# Nanobody substitutions against a Peptoniphilaceae AraC/XylS-type domain

The target was an HTH araC/xylS-type domain-containing protein from Peptoniphilaceae.

Target sequence: MNIIKAFNDTIDYIETVLDDEIDEKKVTHLSGYSYSMFSRLFSILTEITLSEYLRSRRLTEAAISLRDTDEKL

Starting nanobody, numbered sequentially rather than by an antibody scheme: DVQLVESGGGLVHPGGSLRLSCAASGRTFSINAMGWFRQAPGKDREFVAAIKLRDGSTYYADSVQGRFTISRDNDKNSVYLQMNSLKPEDTAVYYCAASRIVRGPFSEEVYDYWGRGTQVTVSS

Every structure and binding outcome here was computed, not measured.

## Candidate 1

Alanine was put in place of Val102 in CDR3 of the starting nanobody, which had no reliably modelled binding position. The calculation favored the substitution, making this the incumbent. Ala102 formed a backbone-to-backbone hydrogen bond with target Leu45 and rested against Thr46 and Glu47. The smaller side chain probably let the two main chains approach.

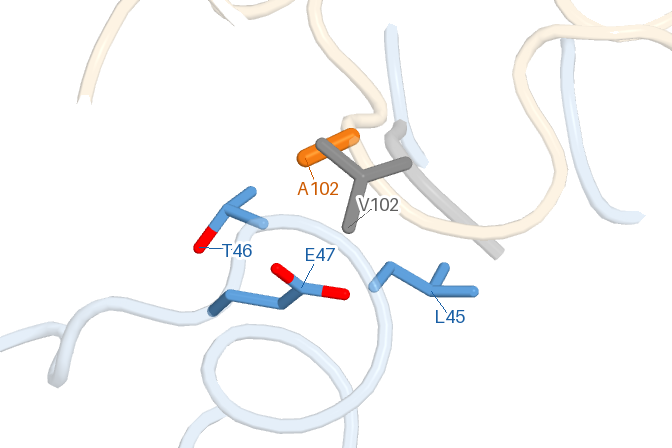
Alanine in place of Val102 near target Leu45, Thr46 and Glu47, with the old side chain gray, the new one orange and target residues blue. Throughout, dashed lines are the polar contacts of just the one model drawn; only those that persist from model to model count as bonds in the text.

## Candidate 2

CDR3 received isoleucine in place of Arg100 and glutamine in place of Arg103. Arg100 had hydrogen-bonded to and leaned on target Asn8, and formed a salt bridge with Asp12. Arg103 had lain against target Ile44 and Leu45, sharing a backbone hydrogen bond with the latter.

The pair ranked worse and was dropped. No dependable docking emerged. Losing the salt bridge may have mattered, but neither substitution was isolated.

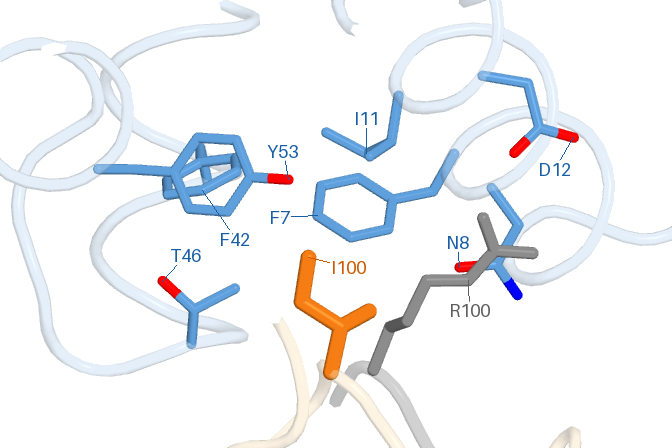
Isoleucine in place of Arg100, with target Asn8, Ile11 and Asp12.

## Candidate 3

This candidate carried isoleucine in place of Arg54 in CDR2 and methionine in place of Ile101 in CDR3. Arg54 had touched target Ile48, while Ile101 had nestled among target Ile4, Phe7 and Leu45.

It underperformed badly in silico, with no settled binding position. Flexible methionine may have filled the hydrophobic patch less well than branched isoleucine, though losing the arginine could equally have been responsible.

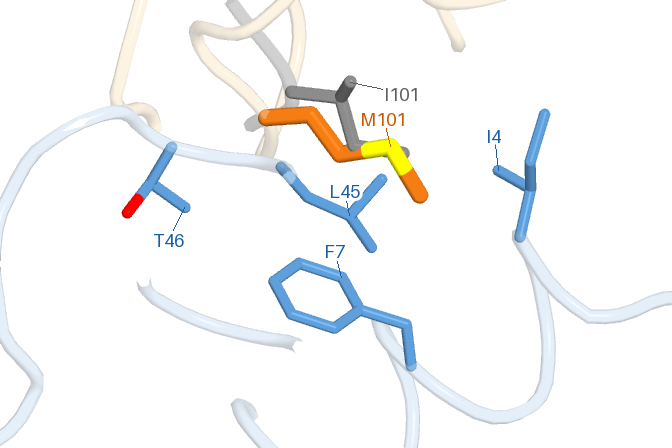
Methionine in place of Ile101, with target Ile4, Phe7 and Leu45.

## Candidate 4

Tyrosine went in place of Arg100, the partner of target Asn8 and Asp12. This was predicted to be very damaging, and the nanobody could no longer be placed with confidence. Tyrosine can donate a hydrogen bond but lacks a positive charge, suggesting that the pairing with Asp12 mattered.

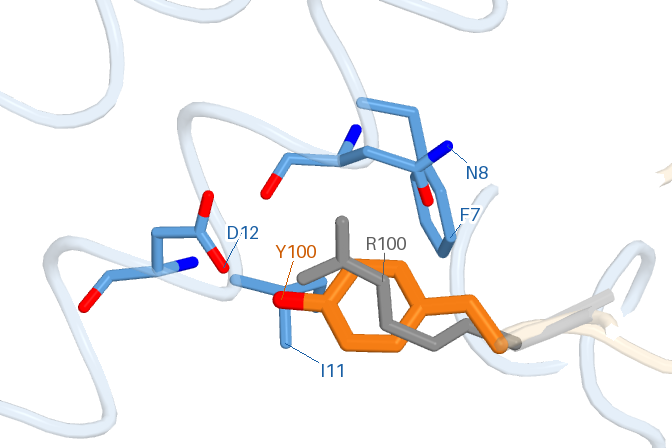
Tyrosine in place of Arg100, overlaid on the earlier pose near target Asn8 and Asp12.

## Candidate 5

Arginine was introduced in place of Val110, a CDR3 residue that had only grazed target Ile4. The calculation strongly disfavored it, and the docking became uncertain. So marginal a contact hardly explained this; perhaps a long, charged side chain disturbed the loop's own shape.

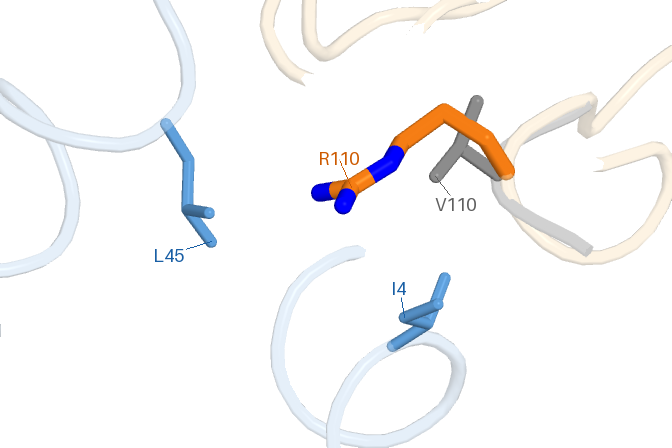
Arginine in place of Val110, overlaid on the earlier pose near target Ile4 and Leu45.

## Candidate 6

CDR1 took glycine in place of Phe29 and leucine in place of Asn32. Phe29 had rested on target Arg57, and Asn32 had just brushed target Thr46.

The candidate outperformed the incumbent by a wide margin in silico and replaced it. Leu32 sat firmly against Thr46, Gly29 kept only a faint contact with Arg57, and the binder's Ser30 now reached target Glu15. Leucine plausibly suited the threonine's methyl group while glycine let the loop resettle, but their contributions could not be separated.

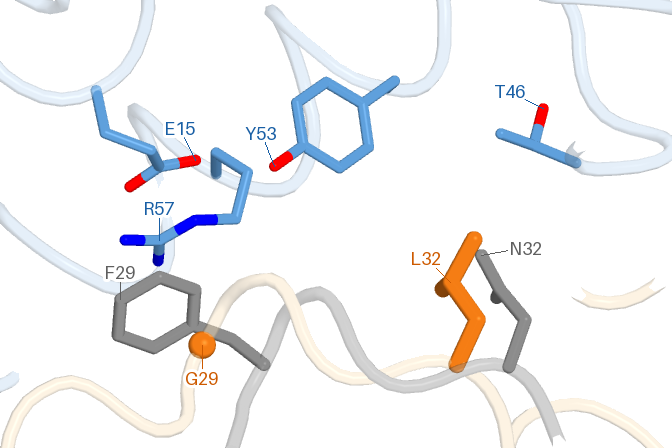
Glycine in place of Phe29 and leucine in place of Asn32, with target Glu15, Thr46 and Arg57.

## Candidate 7

Leucine in place of Arg100 was combined with asparagine in place of Ala102. Arg100 had contacted target Asn8 and Asp12; Ala102 had bonded to the backbone of target Leu45 beside Thr46 and Glu47.

The combination ranked far worse and yielded no credible docking. Either the missing charge or crowding at the backbone contact could have accounted for it.

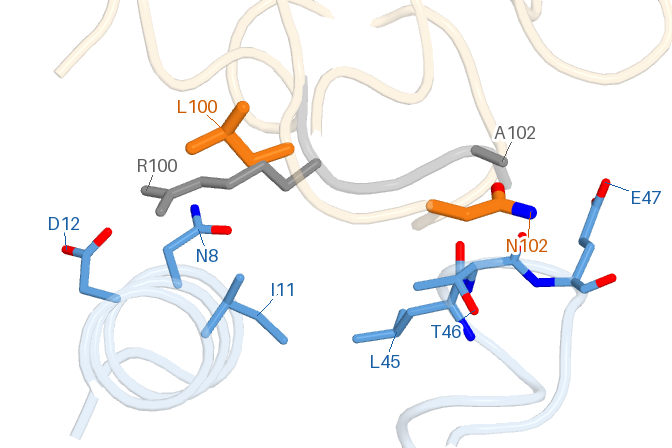
Leucine in place of Arg100 and asparagine in place of Ala102, overlaid on the earlier pose near target Asn8, Asp12, Leu45 and Thr46.

## Candidate 8

Here CDR3 carried isoleucine in place of Val110, which had skimmed target Ile4, and leucine in place of Asp112, which had hydrogen-bonded to target Asn8. The pair was predicted to be advantageous and became the incumbent.

Ile110 still scarcely reached Ile4, while Leu112 lay against Asn8. Arg100 traded its packing on Asn8 for a hydrogen bond to that residue's backbone and contact with target Ile11. Gly29 gained a backbone hydrogen bond to target Arg57, and Ala102 lost touch with target Glu47. The benefit may have come from this wider reseating.

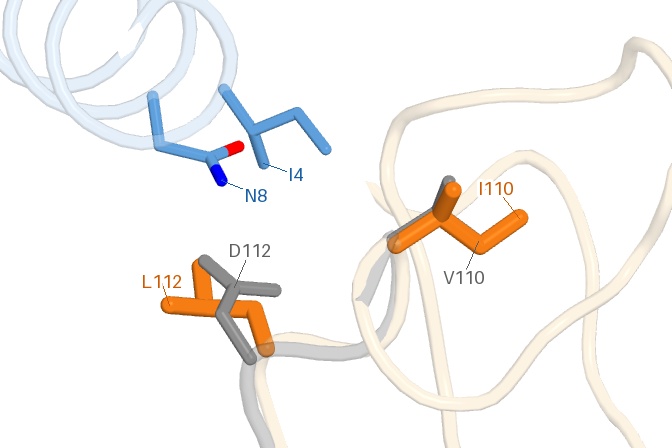
Leucine in place of Asp112 and isoleucine in place of Val110, with target Ile4 and Asn8.

## Candidate 9

Valine was put in place of both Arg54 and Leu112. Arg54 had lain on target Ile48 and by now formed a salt bridge with target Glu52; Leu112 had covered target Asn8.

These substitutions were expected to hurt considerably. Val54 kept the Ile48 contact without the salt bridge, and Val112 hardly reached Asn8. Lost charge and lost reach were both plausible causes.

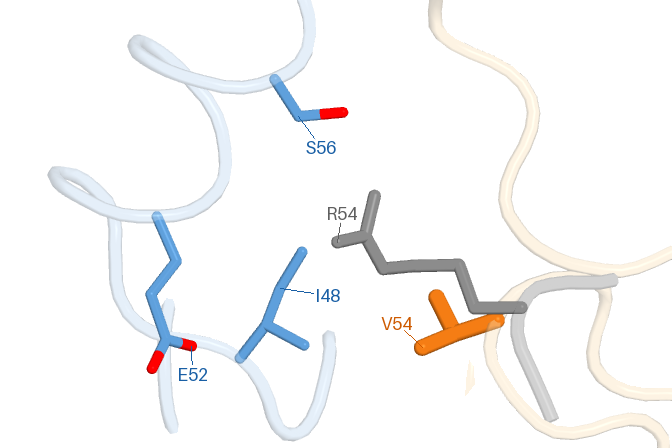
Valine in place of Arg54, with target Ile48, Glu52 and Ser56.

## Candidate 10

This candidate had glutamate in place of Ser30, which had touched target Glu15, and valine in place of Arg103. That arginine had stretched across target Ile44, Leu45 and Glu47, hydrogen-bonding to the backbones of Ile44 and Leu45.

The calculation disfavored the pair. Glu30 brought negative charge close to Glu15, and Val103 touched Leu45 and Glu47 without the hydrogen bonds. Gly29 also lost its bond to target Arg57. Repulsion and lost bonds probably outweighed a new hydrogen bond from Arg100 to target Asn8.

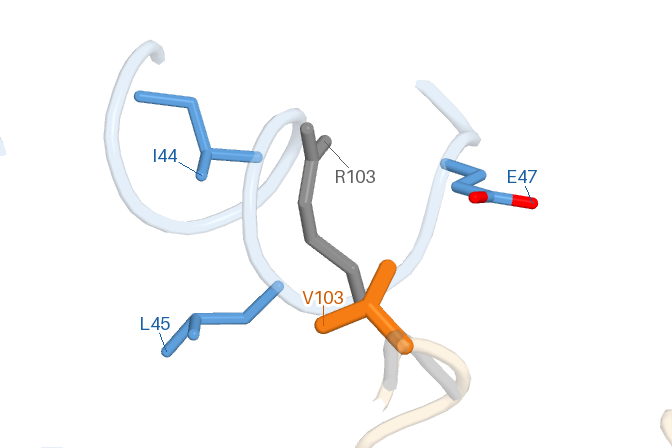
Valine in place of Arg103, with target Ile44, Leu45 and Glu47.

## Candidate 11

Serine in place of Arg54 accompanied histidine in place of Arg100. The arginines had formed salt bridges with target Glu52 and Asp12, respectively, besides touching Ile48 and Ile11.

The result ranked much worse, and no trustworthy complex was modelled. Neither short serine nor mostly neutral histidine was likely to sustain those charge pairs.

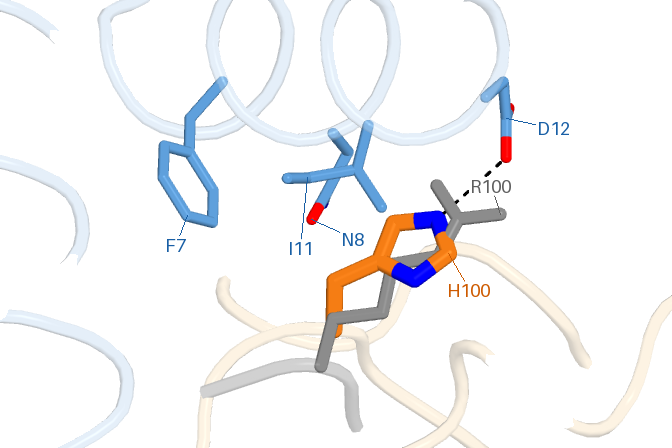
Histidine in place of Arg100, with target Asn8, Ile11 and Asp12.

## Candidate 12

CDR3 received tryptophan in place of Ile101, which had sat among target Ile4, Phe7 and Leu45, and methionine in place of Glu109, which had leaned on Ile4. The candidate underperformed severely in silico.

Both new residues kept the same partners, so the contacts explained little. Ala102 regained target Glu47 while Gly29 lost its bond to Arg57, hinting that the bulky indole might have shifted the nanobody.

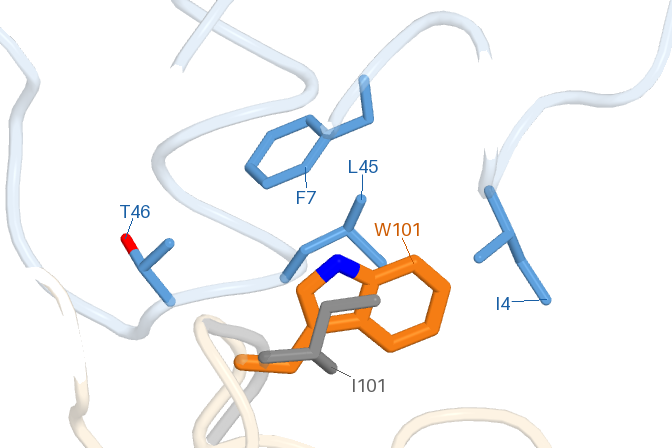
Tryptophan in place of Ile101, with target Ile4, Phe7 and Leu45.

## Candidate 13

Proline went in place of Arg100, which had engaged target Asn8, Ile11 and Asp12. It was predicted to be highly damaging and left the docking unresolved. Proline restricts the backbone, but the simpler inference, shared with the other replacements here, was that it lacked arginine's long, charged side chain.

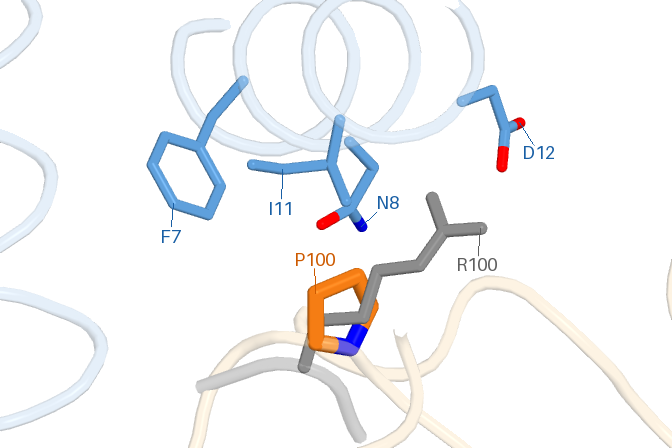
Proline in place of Arg100, with target Asn8, Ile11 and Asp12.

## Candidate 14

Tryptophan in place of Gly29 was paired with leucine in place of Glu109. The glycine's backbone had bonded to target Arg57, and the glutamate had rested on target Ile4.

The calculation heavily disfavored this candidate. Trp29 lay on Arg57 and hydrogen-bonded to target Glu15, but Ser30 lost Glu15, Arg103 lost its bond to target Ile44, and Leu109 only brushed Ile4. The large ring may have gained its contacts at the expense of the overall fit.

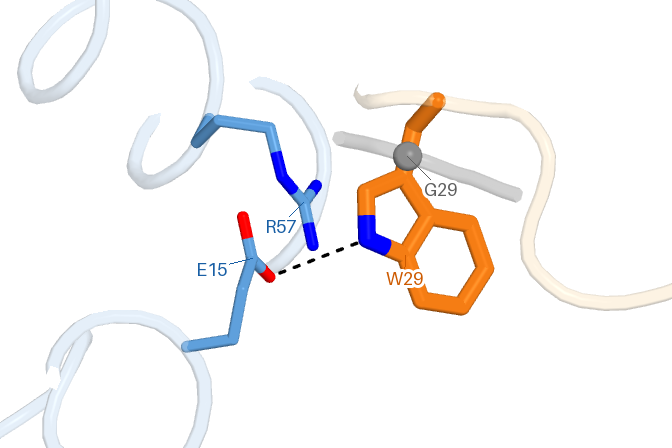
Tryptophan in place of Gly29, with target Glu15 and Arg57.

## Candidate 15

Phenylalanine was put in place of Leu112, which had lain against target Asn8. The substitution was expected to hurt greatly. Phe112 touched both Asn8 and Ile4, and Arg100 added a hydrogen bond to Asn8, but Glu109 lost Ile4 and Arg103 lost its bond to the target's Ile44 backbone. The ring was probably large enough to displace other parts of CDR3.

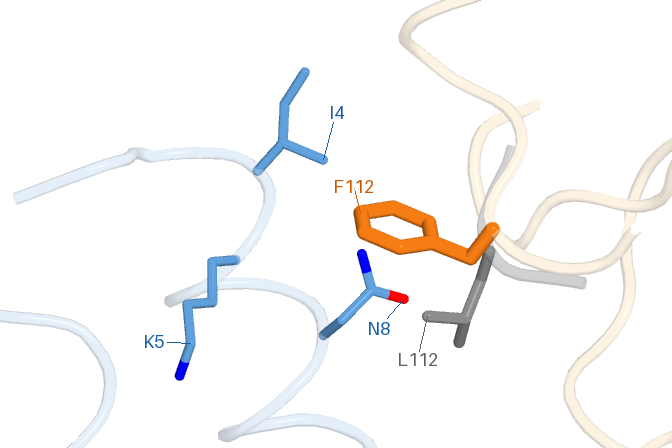
Phenylalanine in place of Leu112, with target Ile4, Lys5 and Asn8.

## Candidate 16

Threonine in place of Leu32 came with valine in place of Ile110, restoring the original residue there. Leu32 had pressed against target Thr46, and Ile110 had grazed target Ile4.

The pair ranked far worse. Thr32 made no persistent target contact, while Val110 still skimmed Ile4. Lost packing on Thr46 was the more visible explanation, although the reversion could have contributed.

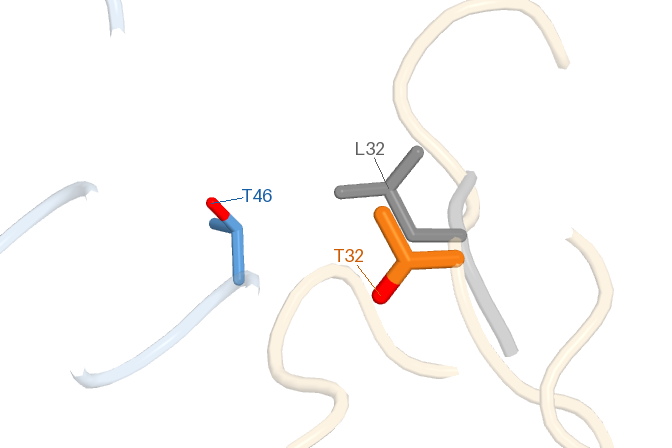
Threonine in place of Leu32, with target Thr46.

## The resulting design

Candidate 8 was the best overall, ranking far better than the start with a confidently predicted interface. It carried glycine in place of Phe29, leucine in place of Asn32, alanine in place of Val102, isoleucine in place of Val110 and leucine in place of Asp112.

Final sequence: DVQLVESGGGLVHPGGSLRLSCAASGRTGSILAMGWFRQAPGKDREFVAAIKLRDGSTYYADSVQGRFTISRDNDKNSVYLQMNSLKPEDTAVYYCAASRIARGPFSEEIYLYWGRGTQVTVSS

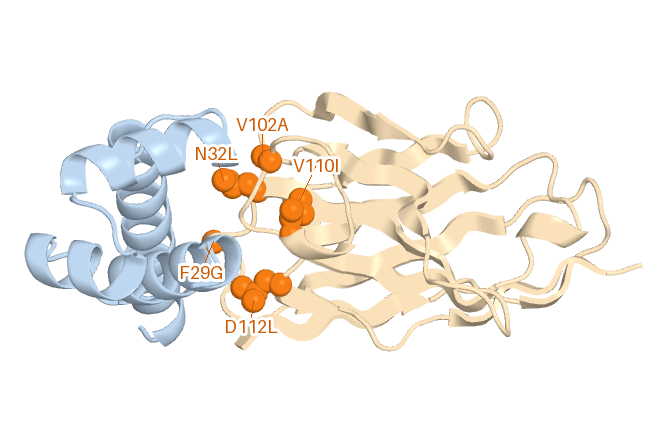
The final complex, with the target pale blue, the nanobody pale orange and the side chains differing from the start as orange spheres.

## What the predictions favored

CDR3 carried most of the modelled interface. The clearest preference was for Arg100, reaching target Asn8, Ile11 and Asp12; every candidate that replaced it lost reliable docking. The predictions also favored branched, hydrophobic Ile101 against target Ile4, Phe7 and Leu45, small Ala102 at the Leu45 backbone, and long Arg103 bonding to the Ile44 and Leu45 backbones. Medium-sized Leu112 suited target Asn8, with Glu109 on Ile4 and a branched aliphatic residue at binder position 110.

In CDR1, the favored arrangement put Gly29 by target Arg57, small, neutral Ser30 by Glu15 and hydrophobic Leu32 on Thr46. CDR2 supplied positive charge, with Arg54 pairing with target Glu52 and the untested Lys52 with target Glu47.

The predictions argued against removing the interface arginines, placing an acid beside target Glu15, putting arginine at binder position 110, or using bulky aromatics at binder positions 29, 101 and 112. Only the preferences at binder positions 100, 102, 110 and 112 had support from single substitutions; the others were more tentative.